Design review of a nanobody against 8-oxo-dGTP diphosphatase

Target, 8-oxo-dGTP diphosphatase from a Porticoccaceae bacterium: MNVVIGIISRCNDIKIDEVLISKRPKGSLQGDLWEFPGGKIETEEAEFDALRRELKEELDINVSVAEKVLQFSHKYPEELIVFSVWYVRDFNGNATGKEGQKIAWVSCEKLKEYSFPVANTSILRWISQNI

Starting nanobody, numbered sequentially along the chain: EVQLVESGGGLVQAGGFLRLSCELRGSTLDNVTVAWFRQAPGKEREFVAGMGYDTLYAEFVKGRFTISRDNAKSTVYLQMSSLKPEDTAIYFCARIDDPGIIPLNGEYDYWGRGTQVTVSS

Predicted starting complex, target first:
């Protein structure tokens, strides 16, 4: 299965870079853990189109510029999942949890205070080295 | 000590073929990702292709280049076809000791010295 992930950053009023993370309200397999926004790439869908679609659906933002920065895979008991990670360089709108999920803008330093799935370790490493 | 040794570069006419080799001296290909990057004069180094558990190609080279490996020789190859003048660059191989990740930026632990590829029109 192929999944697209967005690293969405902003610079707050005191010049600190923050990234957007989300938490499903309930009923998800990872409902107690934070995650980065994204979702499954549809049949015949380009990765960037999937990123734009998912971020619009989940957060009500319109991505204009993003670049792919990382790919990794994680083997779950049922299947291998390939994650394509995109850094969002420019977007319009104000992010909101359109699907009822919690969202948070978190400084890169404070990300270590949040619990993420083990699969997200490489994303967190990338953020610490690049943002 | 781990060393990455590139070879196979040279001068070729547009539309031509080359095969680059990256030999991992002092180690095997087990539990690593190896990637190819390239750098044209005055430009930033850019990702070309990578191989760990999965294989990834940069969009601009997909379909023309193929990454492959020979575990017995501890060697990773980049088979280049339909070469264009814009492919002219120094090509580097790089290694990270995690086969589950393919960084597209230069966050690799080991780098070769590079091999020159020049494509004439």
């Amino acid at each position: 299965m192929n999944v697209v992930i967005g690293i969405i950053s902003r610079c707050n009023d005191i010049k600190i870079d923050e990234v957007l993370i989300s938490k499903r309200p309930k009923g998800s397999l990872q409902g107690d853990l934070w995650e980065f926004p994204g979702g499954k790439i549809e049949t015949e869908e380009a990765e960037f189109d999937a990123l734009r679609r998912e971020l619009k659906e989940e957060l009500d933002i319109n991505v204009s510029v993003a670049e792919k920065v990382l790919q990794f895979s994680h083997k779950y008991p049922e299947e291998l999942i390939v994650f394509s990670v995109w850094y969002v360089r420019d977007f319009n709108g104000n992010a909101t949890g359109k699907e009822g999920q919690k969202i948070a803008w978190v400084s890169c330093e404070k990300l270590k205070e949040y619990s993420f799935p083990v699969a997200n370790t490489s994303i967190l490493r990338w953020i610490s080295q690049n943002i | 000590e781990v060393q990455l040794v590139e070879s196979g570069g040279g001068l070729v006419q547009a539309g031509g073929f080359l095969r680059l080799s990256c030999e991992l001296r002092g180690s095997t290909l087990d539990n690593v990702t190896v990637a190819w990057f390239r750098q044209a004069p005055g430009k930033e180094r850019e990702f070309v292709a990578g191989m760990g558990y999965d294989t990834l190609y940069a969009e601009f080279v997909k379909g023309r280049f193929t990454i492959s490996r020979d575990n017995a020789k501890s060697t990773v190859y980049l088979q280049m076809s339909s070469l264009k003048p814009e492919d002219t660059a120094i090509y580097f191989c790089a290694r990270i000791d995690d086969p589950g990740i393919i960084p597209l930026n230069g966050e690799y632990d080991y780098w070769g010295r590079g091999t020159q590829v020049t494509v004439s029109s």

All structures and binding outcomes described here were predicted by computation rather than measured.

1. I96→A appeared to impair predicted binding to the target. In the starting nanobody, I96 of CDR3 made only glancing contact with R125, on a target helix. Alanine had no consistent contact with the target, and the binder's P103 also lost its packing against target L70. The larger side chain may have helped support the loop, so the starting design remained the parent sequence.

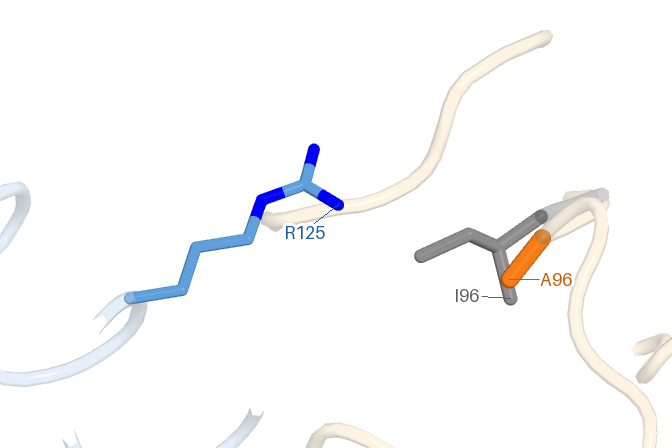
I96→A near target R125, with the old side chain in gray, the new one in orange and the target's residues in blue. Only one of the repeated predictions is pictured each time, with dashes for its possible hydrogen bonds; some don't hold up in repeat predictions, and the text doesn't count them.

2. The binder bearing P103→Y outperformed the parent sequence in the predictions. Proline at this CDR3 position had rested only against L70, on a target strand. Tyrosine kept that contact, reached the helical target residue W126 and hydrogen-bonded to the backbone of target S122. Nearby, the binder's N105 gave up a hydrogen bond to target N130 while gaining contacts with target V69 and W126. An aromatic ring with a polar tip probably suited a site that offered both hydrophobic side chains and an accessible backbone. Y103 was carried forward.

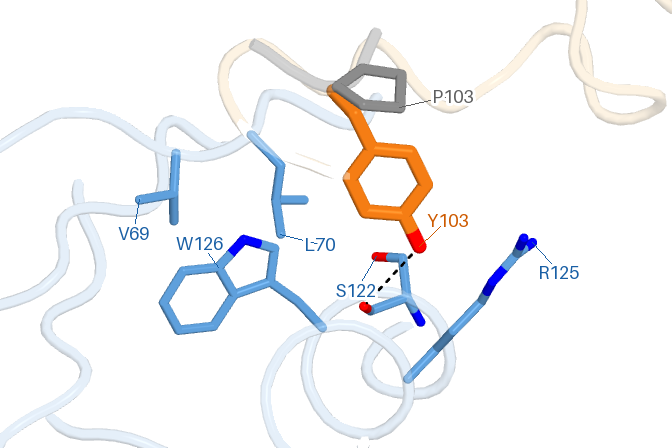
P103→Y with target V69, L70, S122, R125 and W126.

3. Relative to the parent sequence, G100→W seemed to favor complex formation in the model. G100 in CDR3 had formed a backbone-to-backbone hydrogen bond with S73 on the target strand, but had no side chain to contribute. Tryptophan preserved the bond and added packing against target S73 and L80. The broad indole ring presumably covered surface that glycine had left exposed. W100 joined Y103 in the parent sequence.

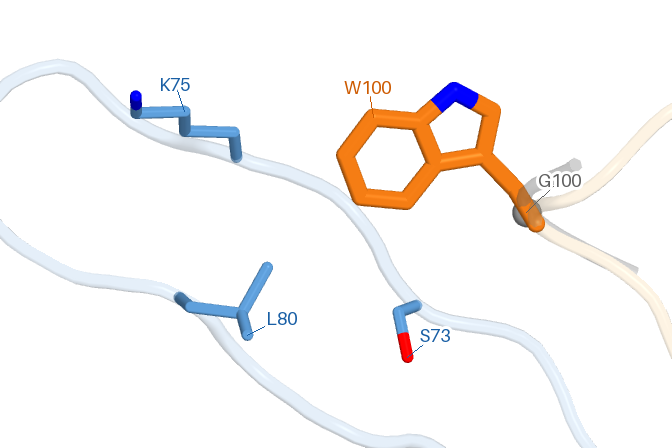
G100→W with target S73, K75 and L80.

4. In the I101→R mutant, the predicted bond with the target was far weaker than in the parent sequence. I101 of CDR3 had nestled against target F72 and S122, where strand and helix meet. With arginine, the complex could not be modelled reliably, so no new contacts could be assigned. A long, charged side chain was likely a poor match for a confined space beside a phenyl ring. Isoleucine was retained.

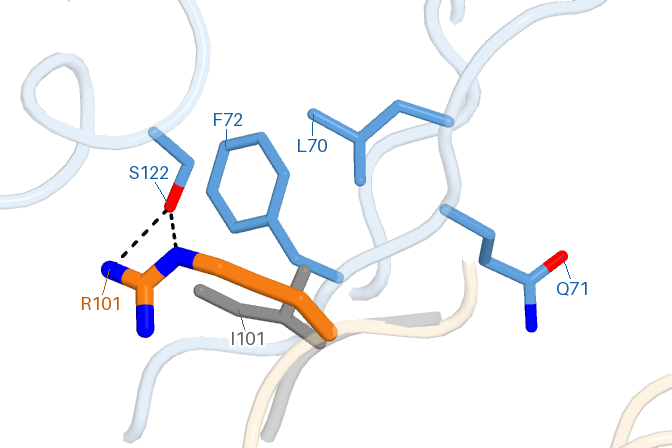
I101→R with target L70, Q71, F72 and S122.

5. The binder with Y103→R was a much weaker predicted hit than the parent sequence. Tyrosine had lain against target L70 and W126, whereas the arginine mutant yielded no dependable binding arrangement. Trading the ring for a flexible, positively charged side chain may have been costly on this hydrophobic patch, particularly with target R125 close by. The replacement was dropped.

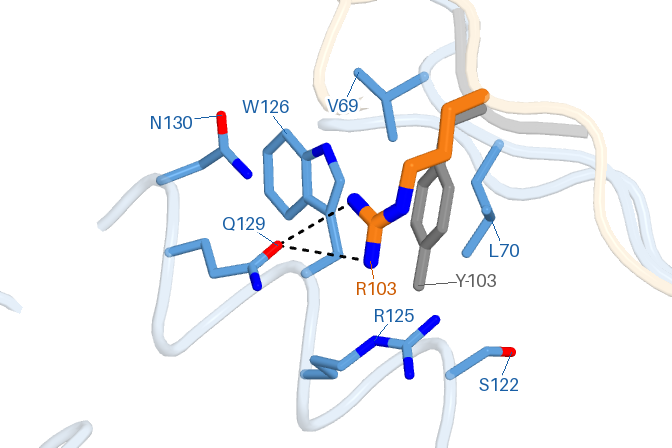
Y103→R with target V69, L70, S122, R125, W126, Q129 and N130.

6. Y103→E appeared to impair modelled binding severely. Glutamate still packed against target L70 and W126, as tyrosine had, and it added a hydrogen bond to W126. The binder's N105 also gained a hydrogen bond to target N130, and its E107 came to rest against target Q129. These contacts alone did not explain the large loss. Since both charged replacements fared badly, a plausible cause was the cost of removing a charge from water to place it against nonpolar side chains. Y103 stayed.

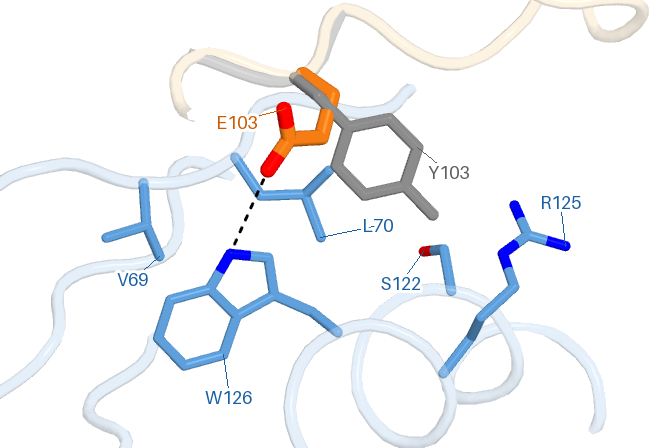
Y103→E with target V69, L70, S122, R125 and W126.

7. The binder bearing D54→L underperformed the parent sequence in the predictions. D54, in CDR2, had hydrogen-bonded to target S73. Leucine could not make that bond and leaned on target V82 instead. The new hydrophobic contact apparently did not make up for the lost polar one, suggesting that a hydrogen-bond acceptor better suited this side of the strand. Aspartate was kept.

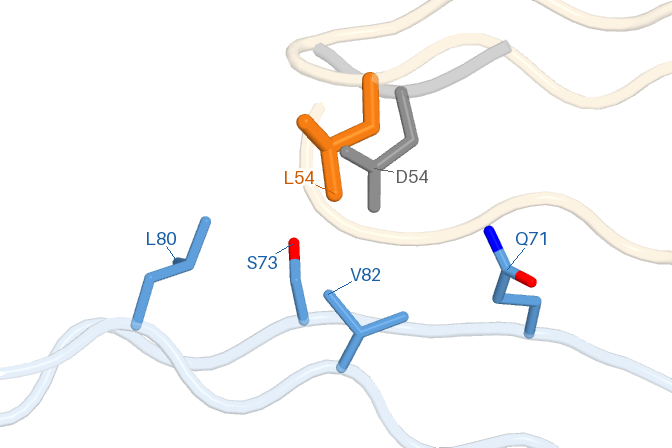
D54→L with target Q71, S73, L80 and V82.

8. Relative to the parent sequence, W100→Q seemed to disfavor the predicted complex. Glutamine maintained the backbone hydrogen bond with target S73 but lost tryptophan's packing against S73 and L80. New contacts from the binder's N105 to target N130, and from its E107 to target Q129, did not offset this. Glycine, glutamine and tryptophan all made the same backbone bond, so the advantage of tryptophan most likely lay in its ring. W100 remained in place.

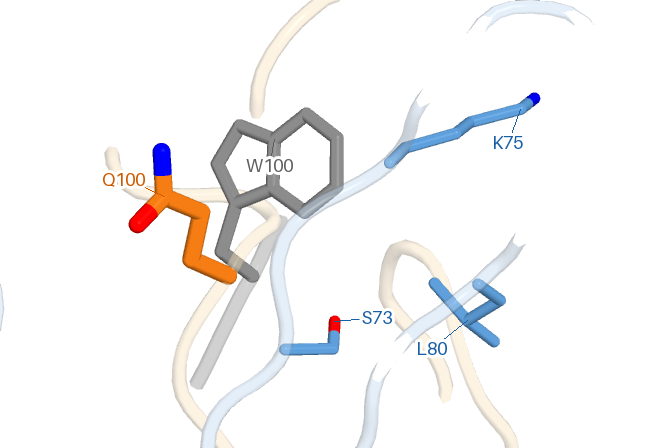
W100→Q with target S73, K75 and L80.

9. In the E107→Y mutant, the computed bond with the target was much weaker than in the parent sequence. E107 of CDR3 had hydrogen-bonded to W126 and N130 on the target helix and packed against W126. Tyrosine merely grazed target Q129. Elsewhere in the loop, Y103 left target W126 for K68 and V69, I101 lost contact with target S122, and L104 lost contact with target K68. The bulky ring may have displaced the loop from the helix, so that the damage spread well beyond one position. The replacement was not adopted.

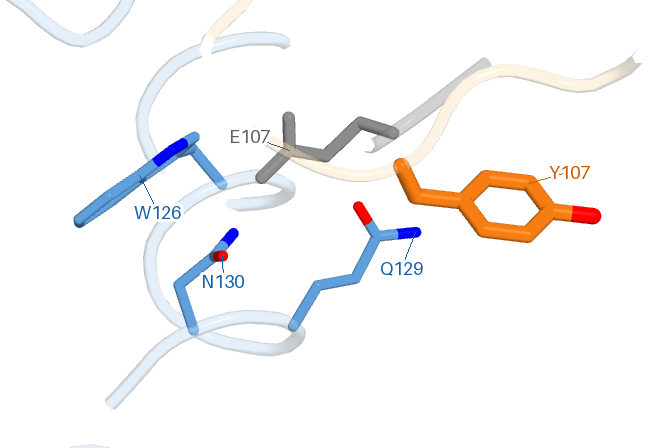
E107→Y with target W126, Q129 and N130.

10. The binder with Y103→P was a weaker predicted hit than the parent sequence. Restoring the original proline preserved packing against target L70 but gave up W126. The binder's I101 also lost contact with target S122, while its E107 gained one with target Q129. This reversal showed that tyrosine still helped in the model with W100 present, probably by linking strand and helix. Proline cost less than arginine or glutamate had, consistent with a site that tolerated a small nonpolar residue better than a charge. Tyrosine was retained.

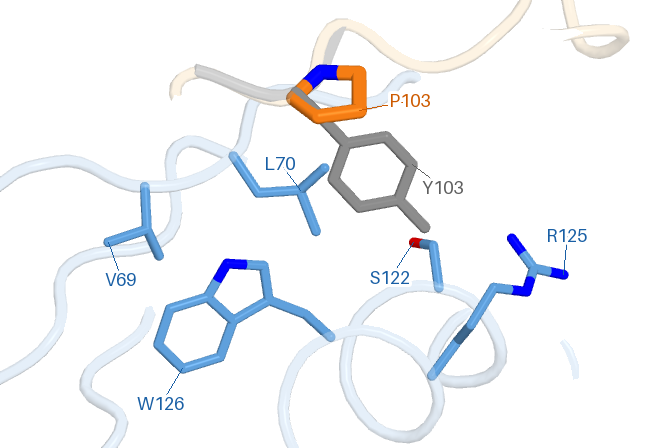
Y103→P with target V69, L70, S122, R125 and W126.

11. I101→V appeared to improve predicted binding to the target. Valine packed against target F72 and S122, just as isoleucine had, so the contacts did not account for the gain. Being shorter by one carbon while still branched and hydrophobic, it may have fitted the space more comfortably. That reading also agreed with the poor result for the much longer arginine. V101 was carried forward alongside W100 and Y103.

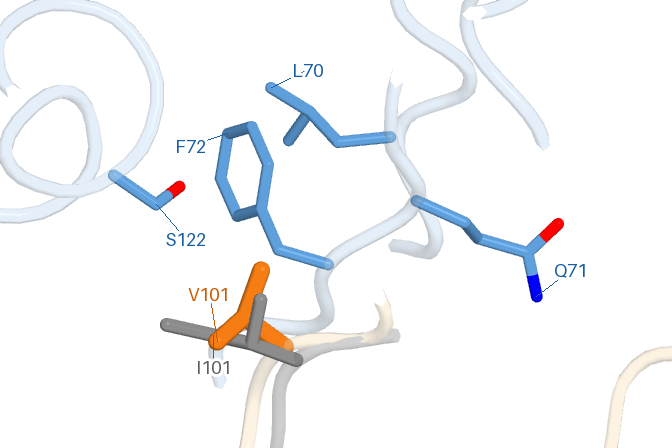
I101→V with target L70, Q71, F72 and S122.

12. The binder bearing E107→D performed about like the parent sequence in the predictions. Glutamate had hydrogen-bonded to target W126 and N130, packed against W126 and made a backbone hydrogen bond with target R125. The shorter aspartate only packed against target Q129. Meanwhile, the binder's N105 gained a hydrogen bond to target N130, and its D54 switched from target Q71 to S73. These adjustments may have compensated, and they suggested that glutamate's particular bonds were dispensable with another small acidic residue in its place. With no clear gain, E107 stayed.

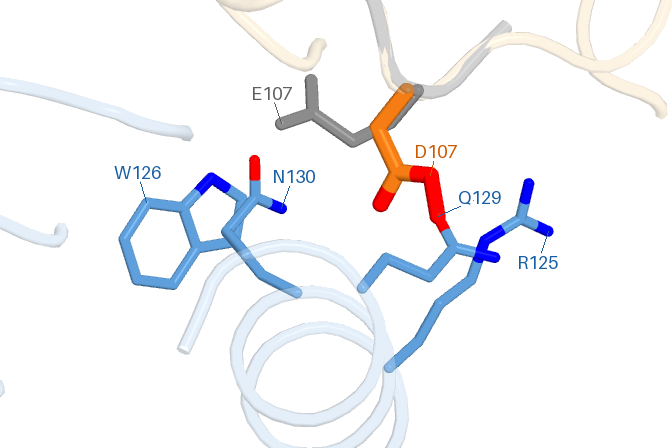
E107→D with target R125, W126, Q129 and N130.

13. Relative to the parent sequence, N105→V seemed to disfavor complex formation in the model. N105 of CDR3 had only brushed target V69. Valine packed against V69, paired with its backbone and made a further backbone hydrogen bond to target W126. However, the binder's E107 lost its hydrogen bonds to target R125 and W126, and its D54 lost the one to target Q71. The branched side chain may have altered the loop's shape, gaining local contact at the expense of the wider interface. Asparagine was kept.

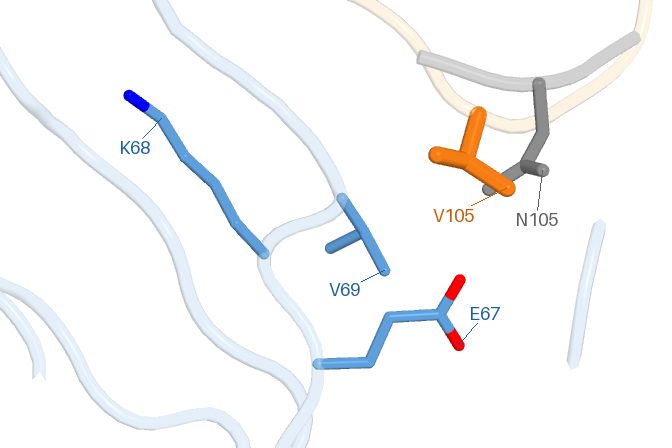
N105→V with target E67, K68 and V69.

14. In the L104→S mutant, the predicted bond with the target was weaker than in the parent sequence. L104 of CDR3 had packed against target K68, V69 and L70 and formed a backbone-to-backbone hydrogen bond with V69. Serine lost that bond and made only faint contact with target V69, L70 and W126. The binder's V101 and Y103 lost interactions with target S122, and its D54 lost the bond to target Q71, although I102 and Y103 gained packing along the target strand. Leucine's nonpolar bulk probably helped hold this end of the loop in position, and it was retained.

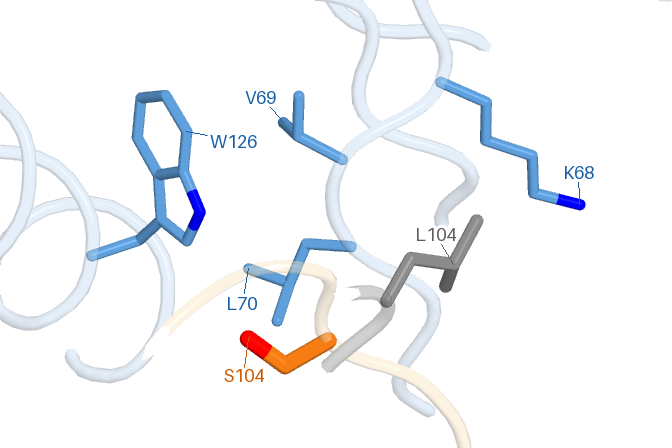
L104→S with target K68, V69, L70 and W126.

15. The binder with L104→N was a weaker predicted hit than the parent sequence. Of leucine's contacts, asparagine kept only the packing against target L70, and the nanobody shifted on the target. The binder's W100, I102 and Y103 gained packing against target L80, Q71 and K68, respectively. In exchange, its D54 and L56 lost contact with target Q71, and its V101 with target S122. Asparagine is close to leucine in size, so this result, together with serine's, pointed to a need for hydrophobic character. L104 was left unchanged.

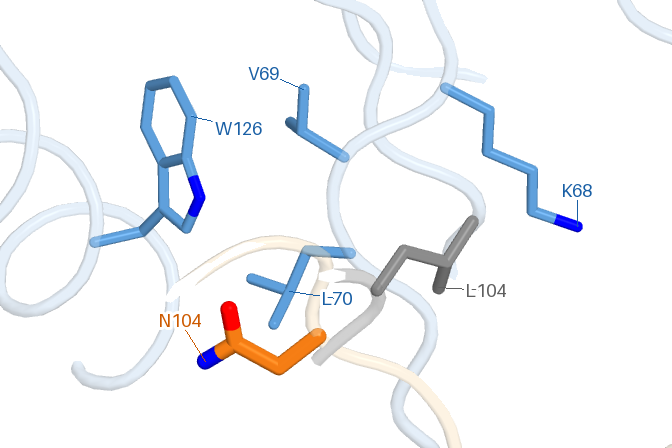
L104→N with target K68, V69, L70 and W126.

The best design was the mutant from paragraph 11, carrying G100→W + I101→V + P103→Y. It was predicted to bind far better than the starting nanobody, and its interface was modelled with confidence.

Final sequence: EVQLVESGGGLVQAGGFLRLSCELRGSTLDNVTVAWFRQAPGKEREFVAGMGYDTLYAEFVKGRFTISRDNAKSTVYLQMSSLKPEDTAIYFCARIDDPWVIYLNGEYDYWGRGTQVTVSS

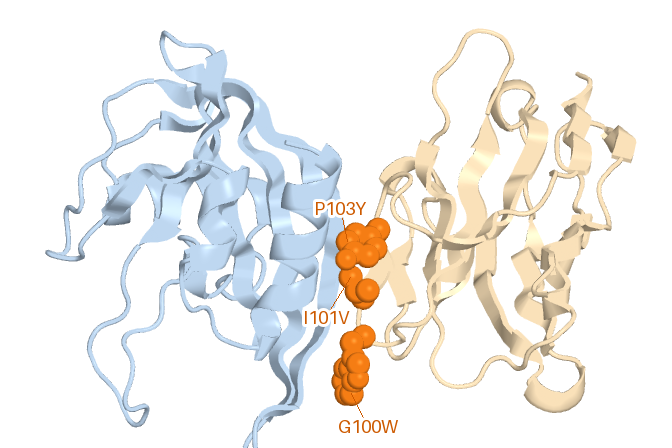
The whole final complex, with the target in pale blue, the binder in pale orange and the side chains that differ from the start as orange spheres.

Overall, the predictions favored a CDR3 that paired with the target's strand while reaching across to the neighboring helix. The backbones of binder W100, I102 and L104 hydrogen-bonded to those of target S73, Q71 and V69, respectively. Along this stretch, the preferred side chains were a large aromatic at 100 against target S73, a compact hydrophobic residue at 101 against F72 and S122, tyrosine at 103 spanning L70, S122 and W126, and leucine at 104 over K68, V69 and L70.

Around that core, the models favored an acidic residue at binder position 107 facing the helix, with glutamate and aspartate about equal. Binder I96 packed against target R125, and D109 formed a salt bridge with it, although position 109 was never varied. In CDR2, D54 hydrogen-bonded to target Q71 and L56 packed against it.

The predictions argued most strongly against arginine at binder position 101, either charge at 103 and a bulky aromatic at 107. They also disfavored polar replacements at 100 and 104, alanine at 96, leucine at 54 and valine at 105. Added contacts did not by themselves signal better predicted binding, and the favored designs kept the loop seated against both strand and helix.